Fitting a minibinder to a RelE/ParE family toxin

The target, a RelE/ParE family toxin from a type II toxin-antitoxin system, offers a chemically mixed site. Aromatic and aliphatic side chains lie among charged ones, across strands and loops. A binder has to cover the greasy parts without leaving buried charges unpaired.

Target sequence: MAKDPQVPRPTRKSEYTIVFASEGARKGWQDLAATIRGPLADTWDFLIRTPTERTPTNYPLKGEELGIITRAGTRHVRWQHKPTARGDARIWFYVAGQTVFLEQVHTRHPNQTK

Starting binder, a 73-residue helical miniprotein: QNVEDLSYMEMLKKLQKIDELFDKFGGSGPLADEYYEPSDKVFDAIVNDDKKKAAYYLKKALVIKKILEELAQ

Predicted structure:
């Protein structure tokens, strides 16, 4: 296997790791990367640094049904992040330890060929 | 069916089924454009815990689903 010539991005110990918690989230993230690359890059930076900072576009969902997600018997807070304030995309995630788990990525648009 | 009796996750599942129908039918056009507005408003209403508004816009989205189903037949 040829080594990647790219210099790895240095990270701080305080940064989070982002992982997919479902294939639906993977597919949705790929669609967003193709359609809103810039805002999604900003979203990546936000999620690795301050995923639980409350802002107008990043906040915990309300109520027992939406606000809680259970995984392996553990209850987690479900958060919503909007990569653009006026766009329709929504990322639903939870945080456990130093990891951001992307649970659902709602694109709300047809693919880029629309 | 009384959409006001649905849970929020059930409402979202109904929207997902409509999204899947549009994907199967070819994905775009004036009908899809008319669907996205009430669909987005269901999401906004659910996130704001406004079930009456969510049900209102879900009914609008379901009318569009019926039109799409008739066109697909």
């Amino acid at each position: 296997m040829a080594k990647d010539p790219q210099v790895p991005r240095p990270t701080r110990k305080s940064e989070y790791t982002i992982v997919f918690a479902s294939e639906g989230a993977r597919k949705g993230w790929q669609d967003l990367a193709a359609t809103i690359r810039g805002p999604l890059a900003d979203t990546w930076d936000f999620l690795i640094r301050t995923p639980t900072e409350r802002t107008p576009t990043n906040y915990p969902l309300k109520g027992e049904e939406l606000g809680i997600i259970t995984r392996a018997g553990t209850r987690h807070v479900r958060w919503q992040h909007k990569p653009t304030a006026r766009g329709d995309a929504r990322i639903w995630f939870y945080v456990a330890g130093q990891t951001v788990f992307l649970e659902q990525v709602h694109t709300r648009h047809p693919n880029q060929t629309k | 069916q009384n959409v006001e009796d649905l849970s929020y996750m059930e409402m979202l599942k109904k929207l997902q089924k409509i999204d899947e129908l549009f994907d199967k039918f070819g994905g775009s056009g004036p009908l899809a454009d008319e669907y996205y507005e009430p669909s987005d408003k269901v999401f906004d209403a659910i996130v704001n815990d406004d079930k009456k508004k969510a049900a209102y816009y879900l009914k609008k989205a379901l009318v569009i689903k019926k039109i799409l189903e008739e066109l697909a037949q």

All structures and outcomes here are computed, and none has been tested experimentally. Each candidate makes substitutions in the baseline, the best binder so far.

Problem: For predicted binding, is F43E an upgrade or a downgrade?

Solution: A large downgrade. The binder's Phe43, on helix 2, rests against target Arg90, Trp92, His106 and Arg108. With glutamate, no reliable complex emerges. Despite the arginines, this spot probably wants a broad nonpolar face more than a countercharge.

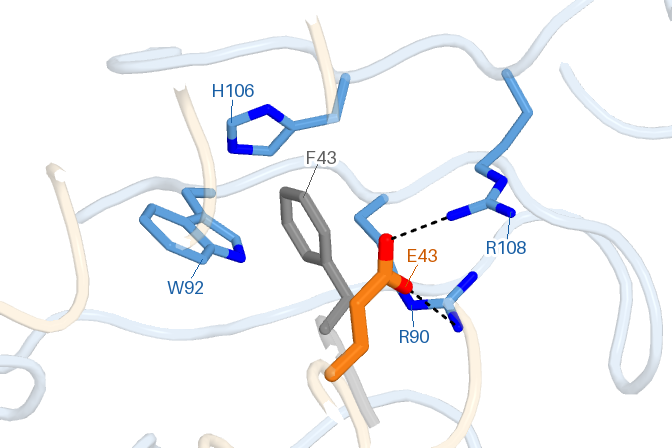
F43E beside target Arg90, Trp92, His106 and Arg108, with the old side chain gray, the new one orange and the target's residues blue. Each close-up shows one of several predicted models, with close polar atoms joined by dashes; the discussion ignores those that don't recur across predictions.

Problem: What happens to modelled binding with M9L?

Solution: It likely stays put. Binder residue 9, on helix 1, keeps its hydrogen bond to target Glu65, which uses backbone. Leucine adds packing against Glu65 and Leu66 without evident benefit, so methionine stays.

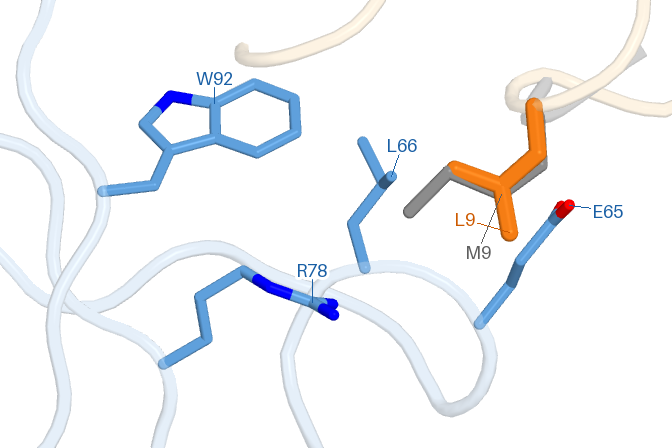
M9L with target Glu65, Leu66, Arg78 and Trp92.

Problem: What binding outcome is expected from L12W?

Solution: Likely much impaired. The binder's Leu12, on helix 1, leans on target Trp92, and the variant has no dependable binding mode. The bulky indole may not fit where leucine does.

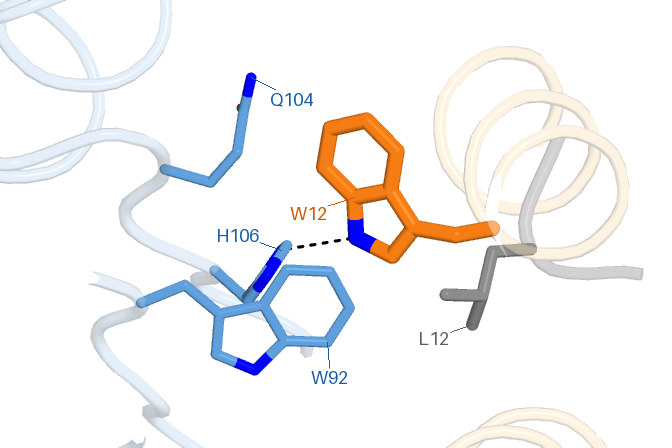
L12W with target Trp92, Gln104 and His106.

Problem: Could Y36F boost predicted binding?

Solution: No, it likely stays level. The binder's Tyr36, on helix 2, grazes target Arg108, His109 and Pro110, while phenylalanine settles against His109. The hydroxyl seems dispensable here, but the baseline stands.

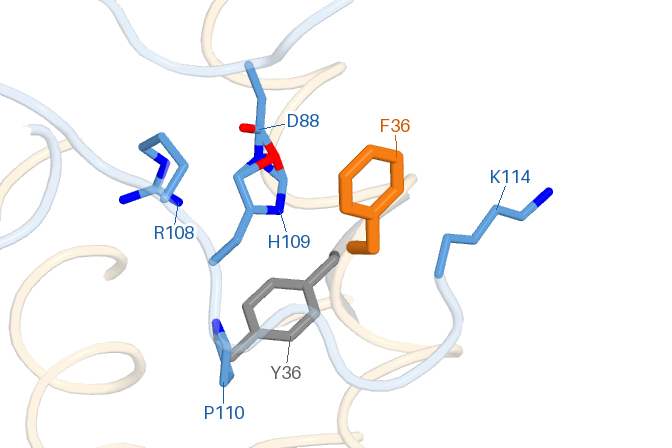
Y36F with target Arg108, His109 and Pro110.

Problem: Does I46R improve the modelled fit?

Solution: No, predicted binding worsens sharply. The binder's Ile46, on helix 2, makes a hydrophobic contact with target Leu66. Arginine leaves the placement uncertain, plausibly because it brings a long, charged side chain into a greasy patch.

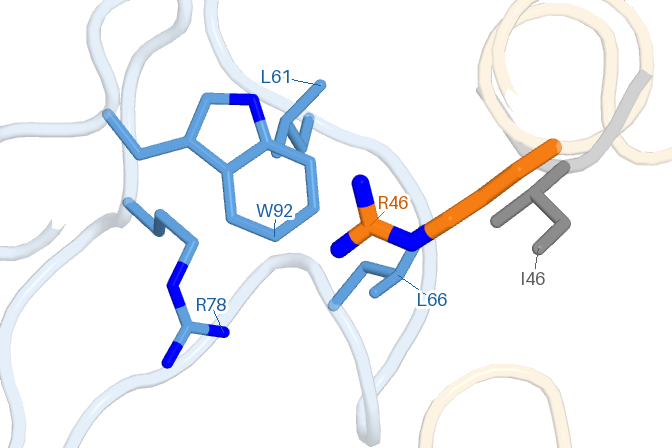
I46R overlaid on the baseline pose, with target Leu61, Leu66 and Trp92.

Problem: Could M9E/Y35F/Y36R/F43R weaken the predicted interaction?

Solution: Yes, it likely does, and no clear pose survives. Binder residue 9 sits by target Glu65, and residues 35 and 36 skim target Arg108. Replacing Phe43 with arginine among the target's own arginines is suspect, but four simultaneous substitutions prevent assigning blame.

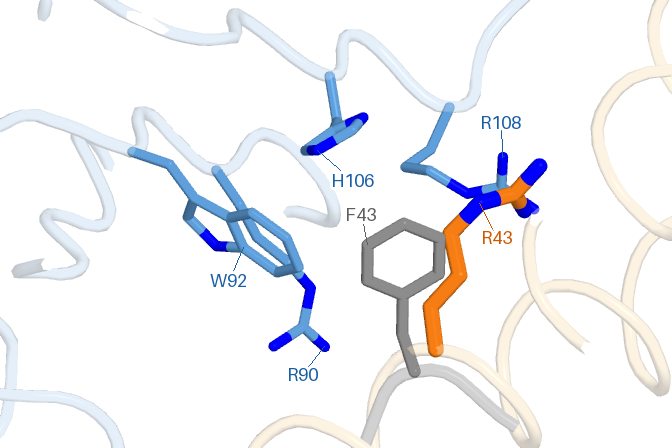
F43R overlaid on the baseline pose, with target Arg90, Trp92 and Arg108.

Problem: Is D19Q a predicted upgrade or downgrade?

Solution: Neither; a sideways move. The binder's Asp19, on helix 1, forms a salt bridge with target Arg108, whereas glutamine finds no lasting partner. The bridge apparently contributes little, perhaps because water competes for it. Aspartate stays.

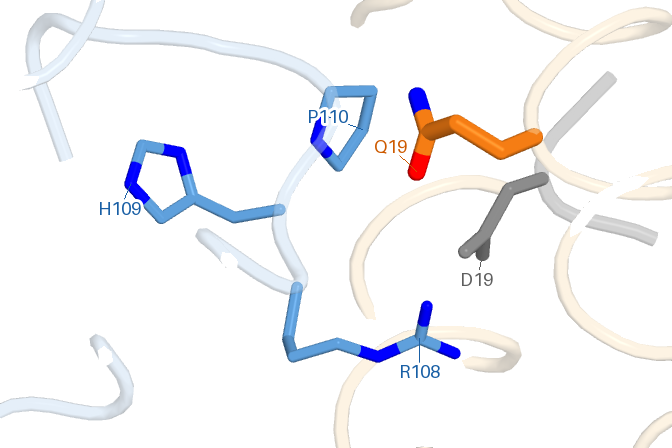
D19Q with target Arg108, His109 and Pro110.

Problem: What happens to computed binding with S7I/L12F/D19N/F43M?

Solution: It falls steeply, with no trustworthy pose. Binder Ser7 only brushes target Glu65, and Asp19's bridge already looks expendable. Suspicion therefore falls on replacing Leu12 and Phe43, which both touch target Trp92, though neither substitution is isolated.

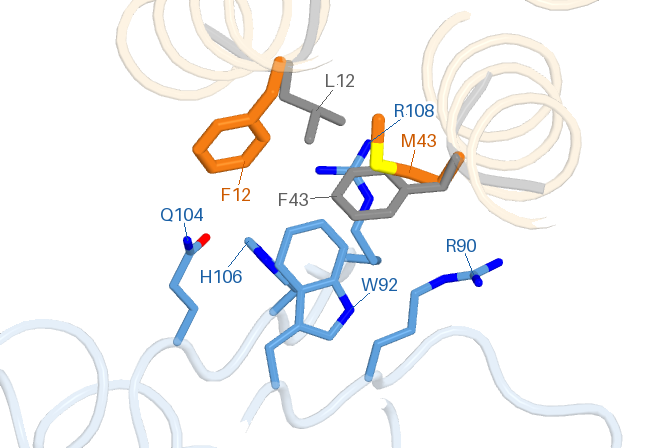
F43M and L12F overlaid on the baseline pose, with target Arg90, Trp92 and His106.

Problem: What is the expected outcome of L12Y/G27A/D33V/D40Y?

Solution: Binding is likely much impaired, and the pose is unresolved. Binder Gly27 and Asp33 have little or no target contact, while Asp40 lies between target Asp88 and Arg108. Another large ring at binder position 12 could be responsible, but so could the other substitutions.

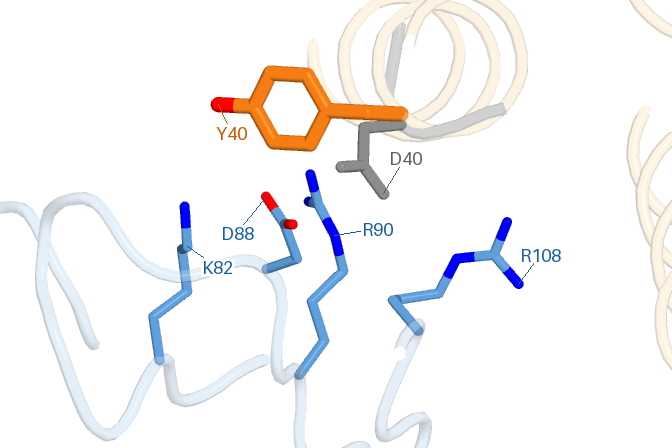
D40Y overlaid on the baseline pose, with target Asp88, Arg90 and Arg108.

Problem: Could V47A boost modelled binding?

Solution: Yes, it likely does. The binder's Val47, on helix 2, presses against target Tyr59 and Leu61. Alanine instead forms a backbone-to-backbone hydrogen bond with target Lys62, and binder Asp49 now meets Lys62 and Gly63. The smaller side chain seems to let the backbones approach. V47A joins the baseline.

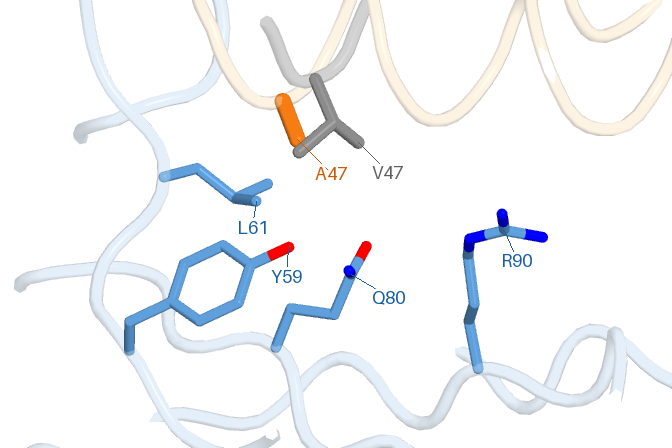
V47A with target Tyr59, Leu61, Gln80 and Arg90.

Problem: Does Y8R/S39Q/I46L/A47D improve predicted complementarity?

Solution: No, expected binding is far worse, with no settled pose. In the baseline, binder Tyr8 and Ile46 cover target Leu66, Ser39 hydrogen-bonds to target Arg108, and Ala47 to target Lys62. New charges at positions 8 and 47 may disturb those close contacts, but the effects cannot be separated.

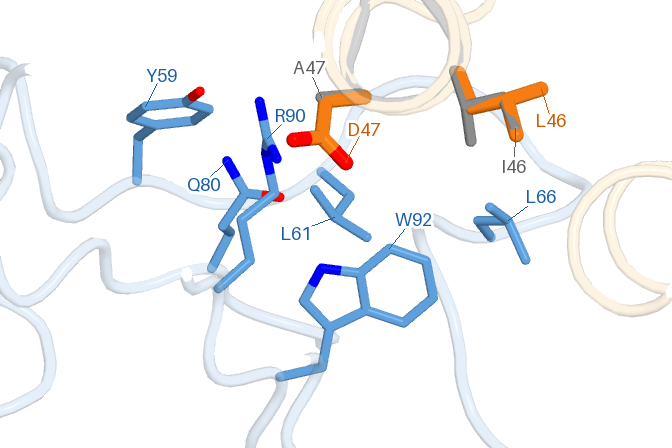
A47D and I46L overlaid on the baseline pose, with target Tyr59, Leu61, Leu66 and Trp92.

Problem: Could Y35R weaken the computed interaction?

Solution: Yes, it likely does. The binder's Tyr35, on helix 2, only skims target Arg108, and arginine makes no consistent contact. So little is lost that the contacts do not explain the decline.

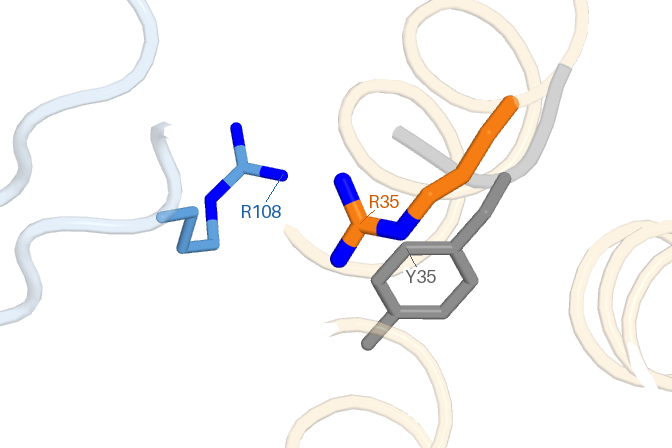
Y35R with target Arg108.

Problem: For predicted binding, is D40M an upgrade or a downgrade?

Solution: A large upgrade. The binder's Asp40, on helix 2, now bridges to target Arg90 but also sits near the like charge of target Asp88. Methionine lies across Asp88, Ala89, Arg90, His106 and Thr107, probably trading repulsion for broad packing.

The pose shifts too. Binder Asp19 and Ser39 release target Arg108, and Ile46 leaves target Leu66. Asp19 finds target His106, while binder Asp23 reaches target Lys27 and His109. D40M is carried forward.

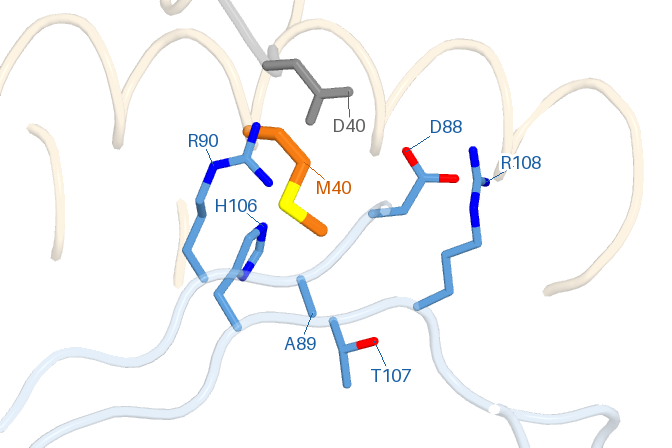
D40M with target Asp88, Ala89, Arg90, His106 and Thr107.

Problem: What happens to modelled binding with G27N?

Solution: It likely goes down. In this binder loop, asparagine presses on target His109, which glycine only brushes. However, binder Asp19 and Tyr36 lose target His106, and Asp23 loses target Lys27. The loop may need glycine's flexibility or small size.

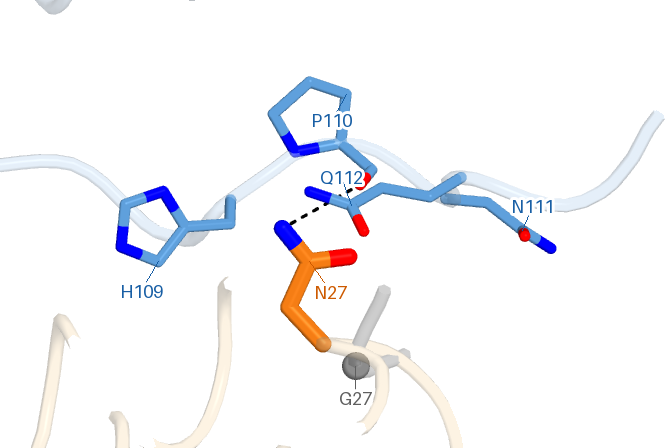
G27N with target His109, Pro110, Asn111 and Gln112.

Problem: What binding outcome is expected from I46L?

Solution: Likely comparable to the baseline. The binder's Ile46 now rests on target Trp92. Leucine touches both Trp92 and Leu66, but binder Lys51 loses its salt bridge to target Glu65. Either aliphatic shape seems acceptable, and isoleucine stays.

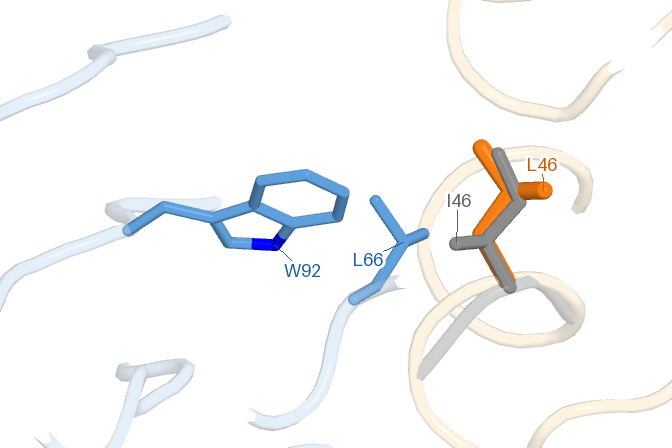
I46L with target Leu66 and Trp92.

Problem: Could Y35L boost predicted binding?

Solution: No, it likely reduces it greatly. The binder's Tyr35 hardly reaches target His106, and leucine has no stable contact. Yet binder Asp19 and Tyr36 lose His106, and Tyr36's hydrogen bond to target His109 moves to that residue's backbone. With arginine also unfavorable, the ring may work indirectly by bracing its neighbors.

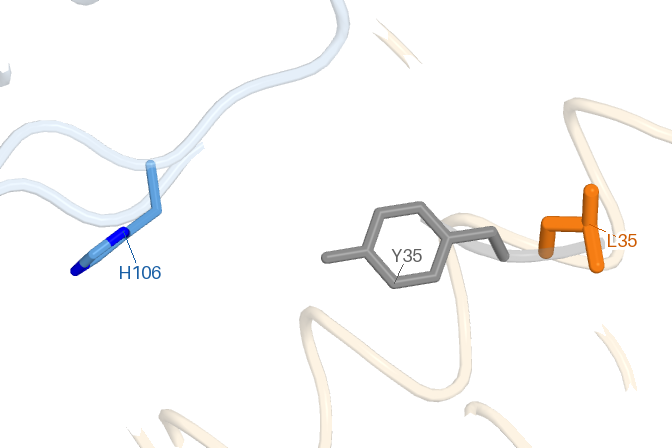
Y35L with target His106.

Problem: Does S7A/D23V/Y36N/K51R improve the modelled fit?

Solution: Yes, predicted binding improves. Binder Asn36 gives up tyrosine's packing on target His106 and Thr107, keeps Arg108, and hydrogen-bonds to the backbone of His109. Binder Val23 forfeits the bridge to target Lys27 and only grazes His109, while binder Asp19 leaves His106 and joins Phe22 against His109.

Binder Ala7 still just brushes target Glu65, and Arg51 preserves the salt bridge to it. Better enclosure of His109 may explain the gain, but no single substitution can claim it. All four are kept.

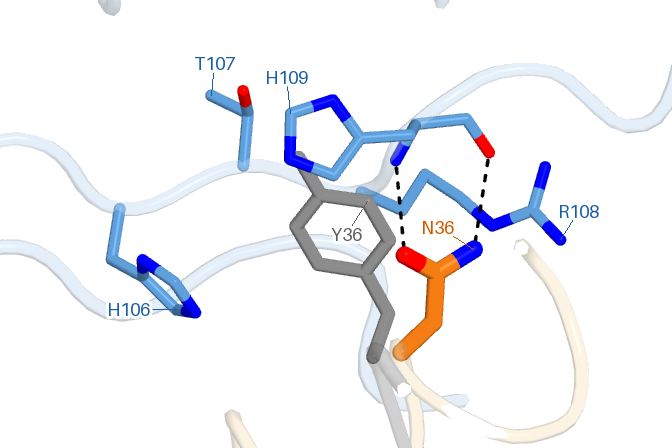
Y36N with target His106, Thr107, Arg108 and His109.

Problem: Could G27S/N36W/F43L/D49T weaken the predicted interaction?

Solution: Yes, severely, leaving no credible pose. The candidate alters the binder's loop glycine, Asn36's bond to target His109, Phe43's packing around target Trp92, and Asp49's contact with target Lys62 and Gly63. Earlier single substitutions make positions 27 and 43 plausible culprits, without settling the matter.

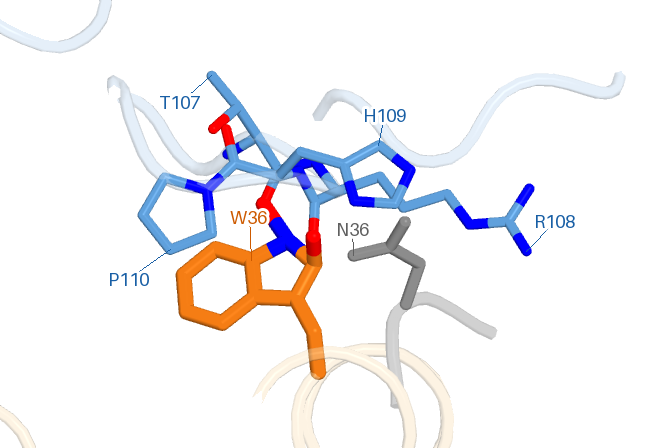
N36W with target Thr107, Arg108, His109 and Pro110.

The best design carries S7A/D23V/Y36N/D40M/V47A/K51R. It has a confidently modelled interface and is predicted to bind far better than the start.

Final binder: QNVEDLAYMEMLKKLQKIDELFVKFGGSGPLADEYNEPSMKVFDAIANDDRKKAAYYLKKALVIKKILEELAQ

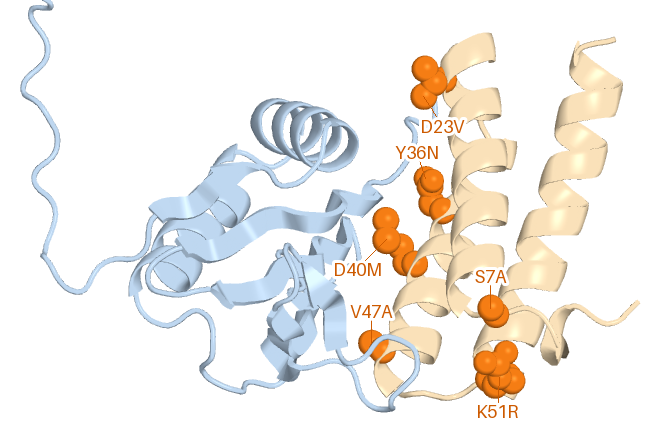
The final complex, with the target pale blue, the binder pale orange and side chains that differ from the start as orange spheres.

The predictions favor a nonpolar center for this target. Binder Phe43 supplies a ring against target Arg90, Trp92, Gln104 and His106, with medium-sized aliphatic residues at 12 and 46 also meeting Trp92. Binder position 40 does best with flexible, uncharged methionine beside target Asp88, and position 47 with alanine, small enough for a backbone bond to target Lys62.

Around that center, binder Tyr8 and Met9 cover target Leu66, while Asp19, Phe22, Tyr35 and Asn36 gather around target His109. Salt bridges join binder Asp33 to target Arg108, Asp44 to target Lys82 and Arg90, and Arg51 to target Glu65, though their individual worth is untested.

The predictions discourage charges at binder positions 43 and 46, large rings at 12, an acid at 40, and replacing Gly27 or Tyr35, even where their direct contacts look minor.